The binder, a nanobody, covers a largely helical surface of a MIR domain-containing protein from Rhizophagus, together with a loop near the target's N-terminus. All structures and binding changes described here are computed predictions, not experimental observations.

Target sequence: MNITRYYATVHPEEWVNQVQTICLFNNIKQQEKDILKICKLNIDLQISIPNEINTLKELVKALKTHSTFEIYKSGCKYILDQMIFQGDDATKFLADFRSLCFKAEITNPQEIKNRLLEIYSSNEFFKREFPKKISSVTPIDEIYVLCSKVISESSRVVIDDT

Starting binder: EVQLVESGGGVVQPGRSLRLSCAASGFTISDYDMHWVRQAPGKGLEWIGNIGYDGSTKYNPSLKSLVTISRDDSTNTLYLQMNSLRAEDTAIYYCARLPTYGRLTSVDDLMFYWGKGTLVTVSS

Computed backbone of the complex, before any changes:
Amino acid sequence: MNITRYYATVHPEEWVNQVQTICLFNNIKQQEKDILKICKLNIDLQISIPNEINTLKELVKALKTHSTFEIYKSGCKYILDQMIFQGDDATKFLADFRSLCFKAEITNPQEIKNRLLEIYSSNEFFKREFPKKISSVTPIDEIYVLCSKVISESSRVVIDDT
Amino acid sequence: EVQLVESGGGVVQPGRSLRLSCAASGFTISDYDMHWVRQAPGKGLEWIGNIGYDGSTKYNPSLKSLVTISRDDSTNTLYLQMNSLRAEDTAIYYCARLPTYGRLTSVDDLMFYWGKGTLVTVSS
């Protein structure tokens, strides 16, 4: 049974879920206290957590409070900053982008919009039309739907402009 | 097992230069984007720069003239050269391995690896 030692290598919720999954596949009892004990044994000694953690939810909160989680979020933001849409598979690109925003705990709709404005700077239609259309949109689901639609329209405008 | 071990920190006088090392084991350093970040006391993380798997370098614009990142593939070691050190450069310096975007099968496969850090104190 190989449990990866936690040292901000993944999101704390994802890591706890990985531990639970490993225990399930090895037919270990799934009682929360047993999973919690296994998690605590596999956290790097440099990550100090409160002794009075009695649930997995409390453990995840404690790991998110530790400064190493700020390291993890900064790494996710770095990857987001490098993401440039190349004109293919918009669905996968936006799903990956959205997942990284979640992992970095980027929840502010305006920040998400600001980042999405930069993903397709090589396309003049996108640069012109996305800012206009997105300005009043607030629900995050609608932001991504609109971004996908504008990308799709950008392909058709090239054809229509001849 | 992936490990990153920083070294070369210590107390240095302002205006001096210092080279930090990051010894990597469990993977080939030239297959990944490798990064340097730092955290000054009581401050958030500051990205210093990276060297990509292709050997290209990028730097934080505020530090660009003061730092150089390199690697030695034969010793599997990452370096950070810092020049003209100032008291504000006092920090714990970390090296990190990040996945390369475009080579991920899913962002759920994202694994970050960080060293334990090396302390640099710039003090007169």

Residues are numbered sequentially along each chain, not by an antibody scheme. The starting binder makes most of its contacts through CDR3, while its CDR1 and CDR2 meet target Tyr78 and its framework rests against target Ile71.

The first design changes binder Leu98 to Ile, Leu110 to Met, Met111 to Arg and Phe112 to Ile, all in CDR3. Following these substitutions, it is predicted to bind far more tightly, and it becomes the current lead. Ile98 extends leucine's contact with target Tyr78 to Gly75 and Ile79, and Met110 settles against target Leu100, which leucine only grazes. Arg111 stays on target Val10 and adds hydrogen bonds to Thr9 and Gln18. Ile112 preserves the backbone hydrogen bond to target Thr9 and the contacts with Tyr72, Gly75, Cys76 and Ile79. Closer nonpolar packing and new hydrogen bonds plausibly both contribute, but no substitution is isolated.

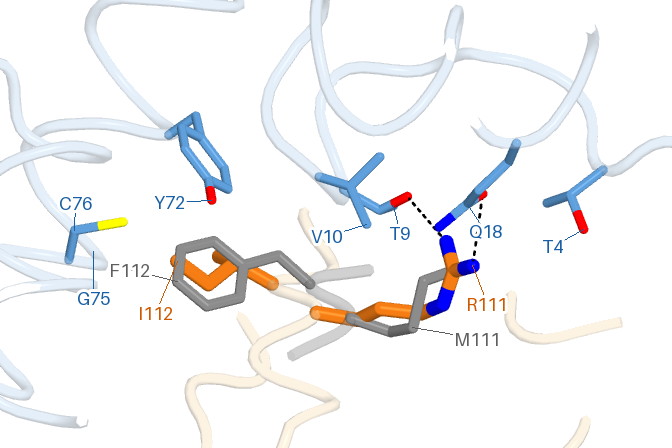
Binder Phe112 to Ile and Met111 to Arg, with old side chains in gray, new ones in orange and target residues, including Thr9, Gln18 and Tyr72, in blue. These views use one predicted model apiece and draw its polar contacts as dashes; some don't hold up in repeat predictions, and the text doesn't count them.

Provided Ile98 to Phe, Thr100 to Asp, Arg111 to Phe and Ile112 to His are present, the binder's hold is expected to loosen, so the lead stands. Phe98 trades target Ile79 for Ile71 and Ser74, and Asp100 only brushes target Gln82. Phe111 touches target Thr9 without arginine's hydrogen bonds, while His112 loses both the backbone bond to Thr9 and the contact with Ile79. Poorer anchoring to the target loop may explain the decline.

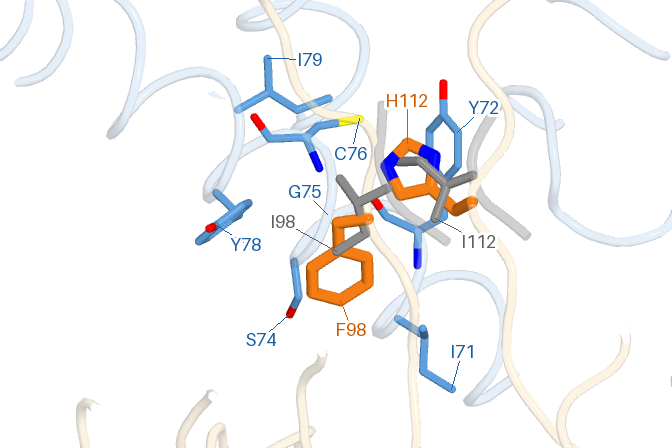
Binder Ile112 to His and Ile98 to Phe beside target Ile71, Tyr72, Tyr78 and Ile79.

For the binder with Val107 to Leu, Asp108 to Lys, Arg111 to Phe and Ile112 to Asn, predicted affinity falls far below the lead's. Positions 107 and 108 have no stable contact before or after. The binder shifts, and positions 111 and 112 lose their grip on the target, including the hydrogen bonds to Thr9. Small, polar asparagine probably suits the helix face around target Gly75 poorly, though it is not tested alone.

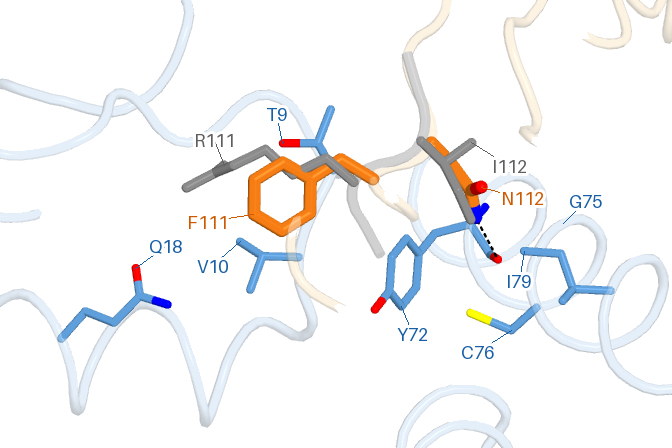
Binder Ile112 to Asn and Arg111 to Phe near target Thr9, Val10, Gln18 and Tyr72.

Carrying Ile98 to Tyr, Thr100 to Asp, Val107 to Leu and Met110 to Leu, the design is modelled as a weaker binder than the lead. It adopts a different pose, with Tyr98 on target Ile71 instead of Gly75, Tyr78 and Ile79. Position 110 moves from target Leu100 to Tyr72 and Gly75, Leu107 reaches target Lys103, and position 100 remains unengaged. The tyrosine ring may be too bulky for the original arrangement.

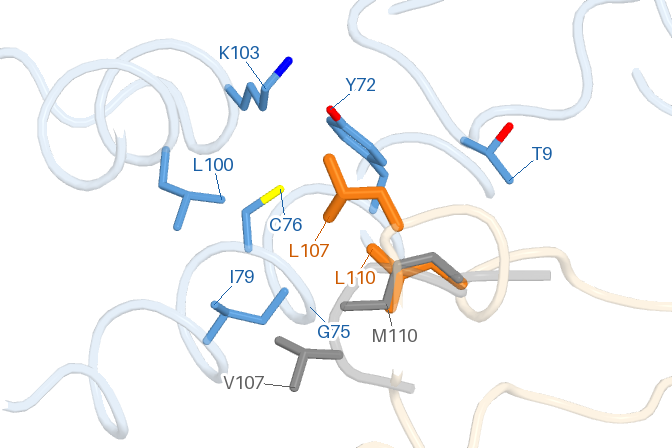
Binder Met110 to Leu and Val107 to Leu near target Tyr72, Leu100 and Lys103, with the old binder laid onto the new pose.

Following Ile98 to Trp, Asp108 to Glu, Met110 to Leu and Ile112 to Asp, the nanobody is predicted to bind far less tightly. It cannot be placed reliably, so its contacts are unknown. Both isoleucines lie against target Gly75 and Ile79 in the lead, where a large indole could crowd the helix and a carboxylate would be costly to bury.

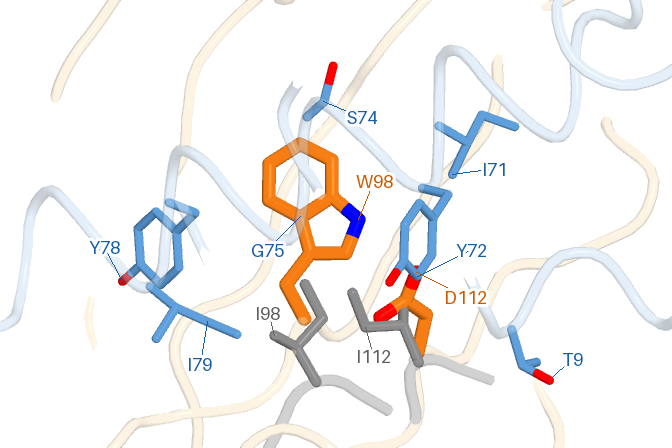
Binder Ile112 to Asp and Ile98 to Trp with target Thr9, Gly75, Tyr78 and Ile79.

With Ile112 to His as its only substitution, the binder's hold is expected to stay about the same, and the lead keeps isoleucine. His112 retains the backbone bond to target Thr9 and lies against Thr9, Tyr72, Gly75 and Cys76, though no longer Ile79. Binder Met110 also leaves target Leu100. The flat ring apparently offers enough surface to replace isoleucine, so histidine alone does not account for the second design's decline.

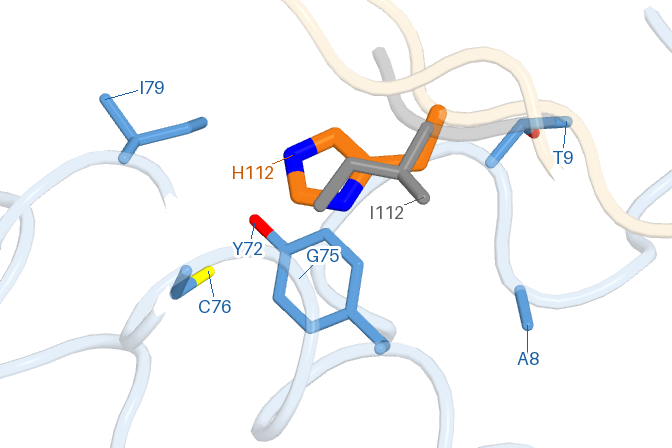
Binder Ile112 to His among target Thr9, Tyr72, Gly75, Cys76 and Ile79.

For binder Ile112 to Thr alone, computed affinity is greatly diminished. No dependable pose emerges to compare with isoleucine's contacts on target Thr9 and the neighboring helix. Threonine is branched like isoleucine, but smaller and hydroxylated. Since polar histidine is tolerated, the lost packing surface may matter at least as much as the added polarity.

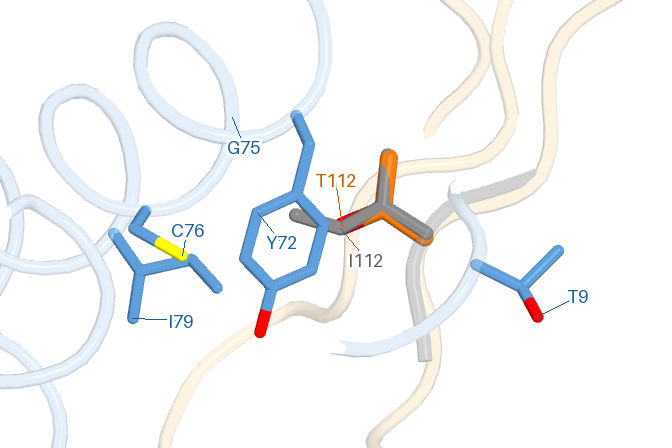
Binder Ile112 to Thr among target Thr9, Tyr72, Gly75, Cys76 and Ile79.

Carrying Thr100 to Leu, Arg111 to Tyr, Ile112 to Glu and Tyr113 to Glu, the design is predicted to be a much weaker binder, and its placement is uncertain. In the lead, binder Thr100 has no lasting contact, but residues 111 to 113 all engage target Thr9. Removing arginine's hydrogen bond donors and introducing two acids probably disrupts that stretch.

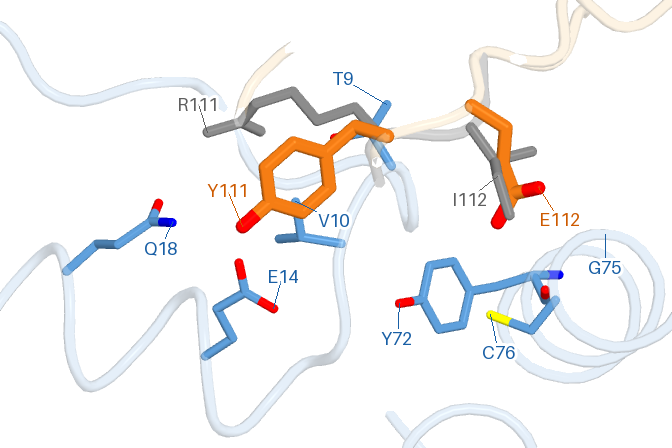
Binder Ile112 to Glu and Arg111 to Tyr, laid onto the earlier pose near target Thr9, Glu14, Gln18 and Tyr72.

Following Thr100 to Asp, Met110 to Leu, Arg111 to Met and Ile112 to His, the nanobody is expected to bind far less tightly, and no convincing complex is modelled. Histidine is tolerated alone, which points to the other substitutions or their combination. Methionine cannot reproduce the side-chain hydrogen bonding of binder Arg111 near target Thr9 and Gln18, one possible cause.

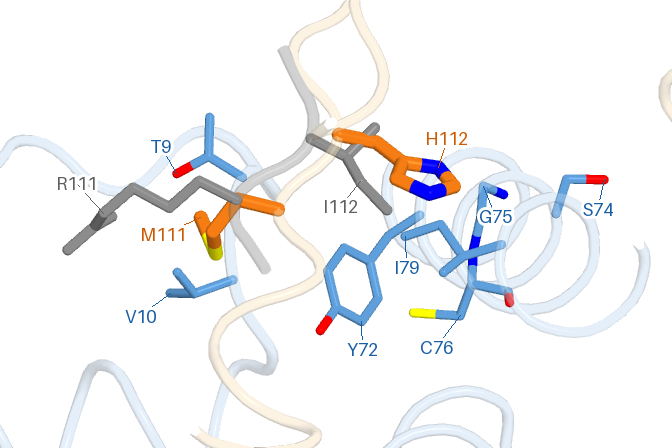
Binder Ile112 to His and Arg111 to Met, laid onto the earlier pose near target Thr9, Val10 and Tyr72.

When His35 to Met, Tyr101 to Val, Met110 to Tyr and Arg111 to Tyr are present, the binder's predicted hold loosens sharply, leaving its position unresolved. In the lead, binder Tyr101 lies against target Met83 and Phe93 and hydrogen bonds to Asp96. Valine has neither that reach nor the hydroxyl, although disturbed contacts with target Tyr78, Leu100 and Thr9 could also contribute.

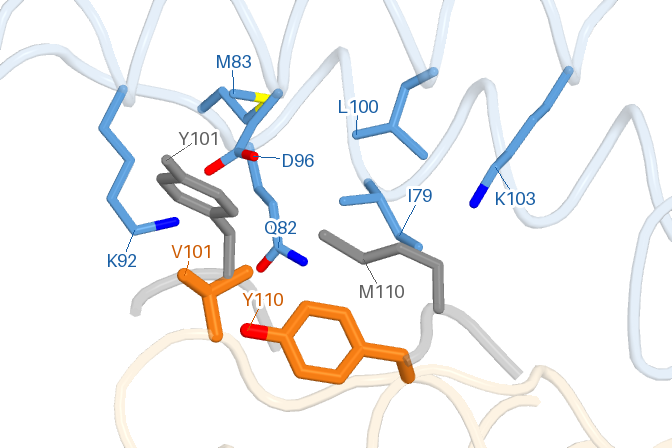
Binder Tyr101 to Val and Met110 to Tyr, laid onto the earlier pose near target Met83, Asp96 and Leu100.

For binder Ile98 to Asn alone, modelled affinity drops steeply, and no trustworthy pose remains. Isoleucine covers target Gly75, Tyr78 and Ile79, a mostly nonpolar patch. Asparagine is similar in size, which suggests that the cost lies in burying an amide without suitable hydrogen bond partners.

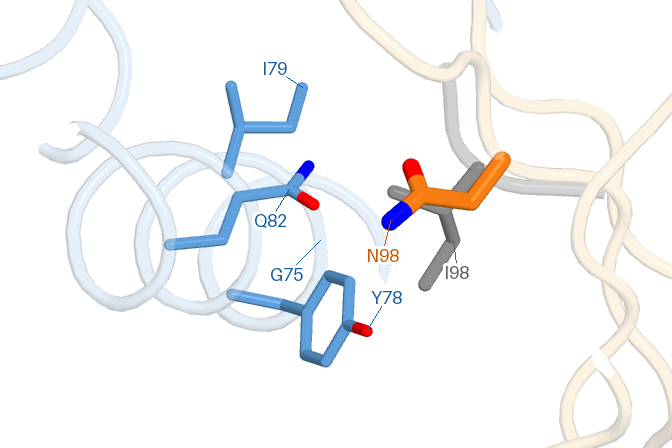
Binder Ile98 to Asn, laid onto the earlier pose beside target Gly75, Tyr78, Ile79 and Gln82.

Carrying only His35 to Met in CDR1, the design is predicted to be a stronger binder and becomes the current lead. Met35 keeps histidine's contact with target Tyr78 and also reaches Ser74. The hydrogen bond to Tyr78 passes from binder Asn50 to Asp33, and binder Val37 meets target Ile71. The flexible, nonpolar side chain may let this face settle more closely against the helix.

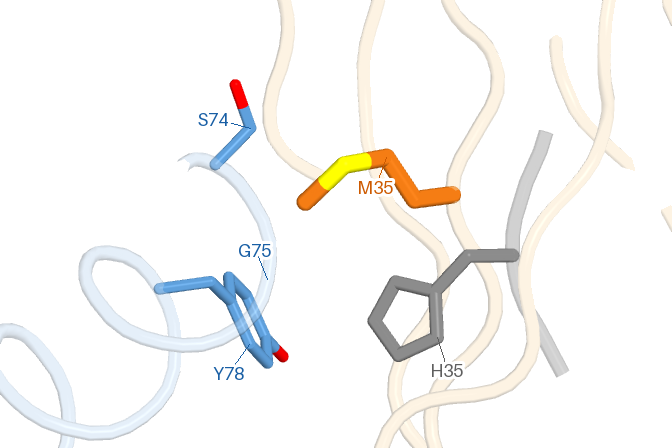
Binder His35 to Met beside target Ser74, Gly75 and Tyr78.

Following Tyr32 to His, Met35 back to His, Gly102 to Glu and Met110 to Ile, the nanobody is predicted to bind more tightly still and takes over as the current lead. Position 32 stays out of steady contact, and Glu102 merely grazes target Gln82. Ile110 touches target Ile79, Leu100 and Lys103, just as Met110 does in the preceding lead. With His35 restored, binder Asn50 regains its bond to target Tyr78, and the contacts gained with methionine disappear. These contacts do not explain the improvement.

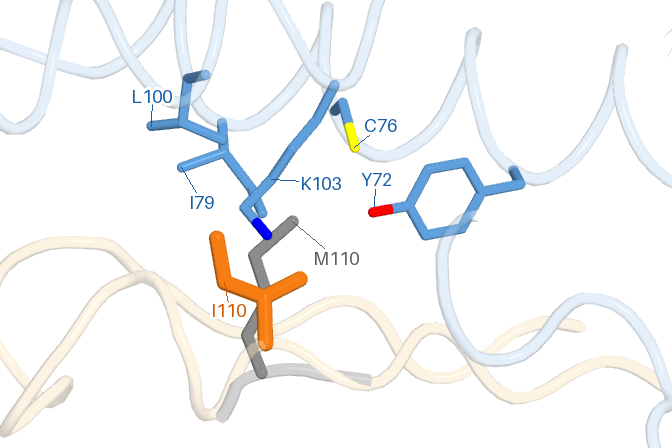
Binder Met110 to Ile beside target Ile79, Leu100 and Lys103.

Provided Asn50 to Ser in CDR2 is present with Ile98 to Phe, Arg111 to Val and Ile112 to Val, the binder's hold is expected to loosen greatly. Ser50 loses the hydrogen bond to target Tyr78, which binder Asp33 takes up. Phe98 exchanges target Ile79 for Ser74 and Tyr78. Position 111 moves from target Val10, its only partner in this lead, to Thr9, which binder Tyr113 releases. Val112 keeps the backbone bond and adds target Ile71, so that bond alone appears insufficient to sustain predicted affinity.

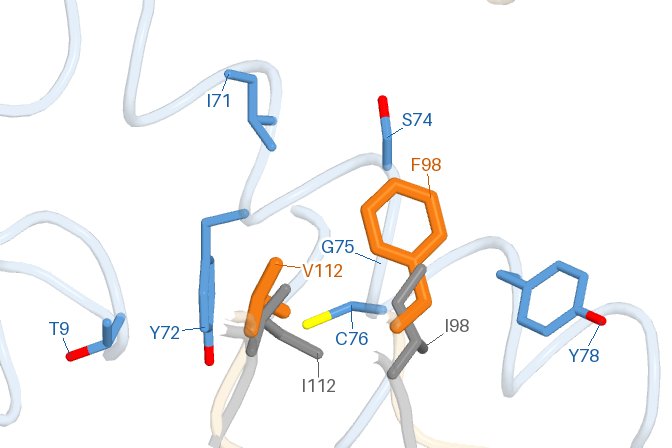
Binder Ile112 to Val and Ile98 to Phe near target Thr9, Ile71, Gly75 and Tyr78.

For the binder with His35 to Ala, Tyr101 to Thr, Arg111 to Ser and Ile112 to Ser, computed affinity is far below the lead's, and the complex has no well-defined arrangement. Every substitution shortens a contacting side chain, probably removing packing from target Tyr78, Phe93, Val10 and Tyr72 at once.

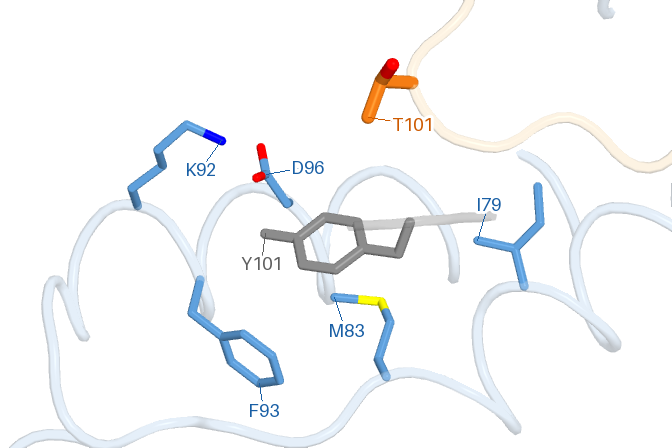
Binder Tyr101 to Thr, laid onto the earlier pose near target Met83, Phe93 and Asp96.

The best design overall is the lead carrying His32, Ile98, Glu102, Ile110, Arg111 and Ile112. It has a confidently modelled interface and is predicted to bind far more tightly than the starting nanobody.

Final binder: EVQLVESGGGVVQPGRSLRLSCAASGFTISDHDMHWVRQAPGKGLEWIGNIGYDGSTKYNPSLKSLVTISRDDSTNTLYLQMNSLRAEDTAIYYCARIPTYERLTSVDDIRIYWGKGTLVTVSS

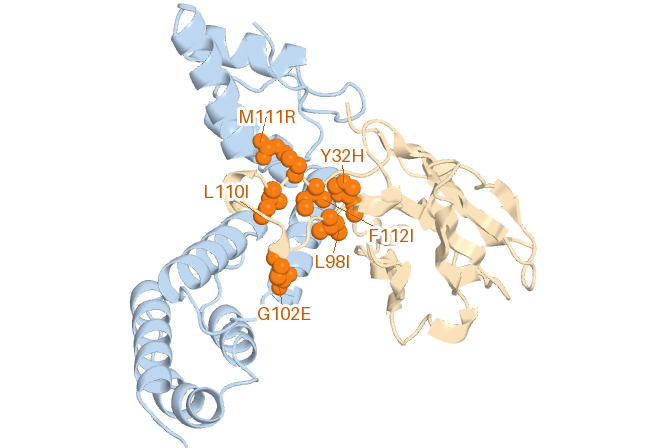
The whole final complex, with the target in pale blue, the binder in pale orange and side chains that differ from the start as orange spheres.

The predictions favor a binder that covers the target helix from Ile71 to Ile79 with nonpolar side chains while pairing its backbone with target Thr9. The clearest preferences are for a medium-sized aliphatic residue at binder position 98 and for enough packing surface at 112, which isoleucine or histidine supplies. Target Tyr78 accepts histidine or methionine at binder position 35, with methionine ahead in the direct comparison, and has a hydrogen bond partner in every lead. Evidence from combined substitutions also favors binder Tyr101 against target Met83, Phe93 and Asp96, isoleucine or methionine at 110 against target Leu100, and Arg111 beside target Val10. The predictions disfavor asparagine at 98 and threonine at 112 and, less conclusively, aromatic rings at 98, acidic or other small polar residues at 112, and replacement of binder Tyr101 or Arg111.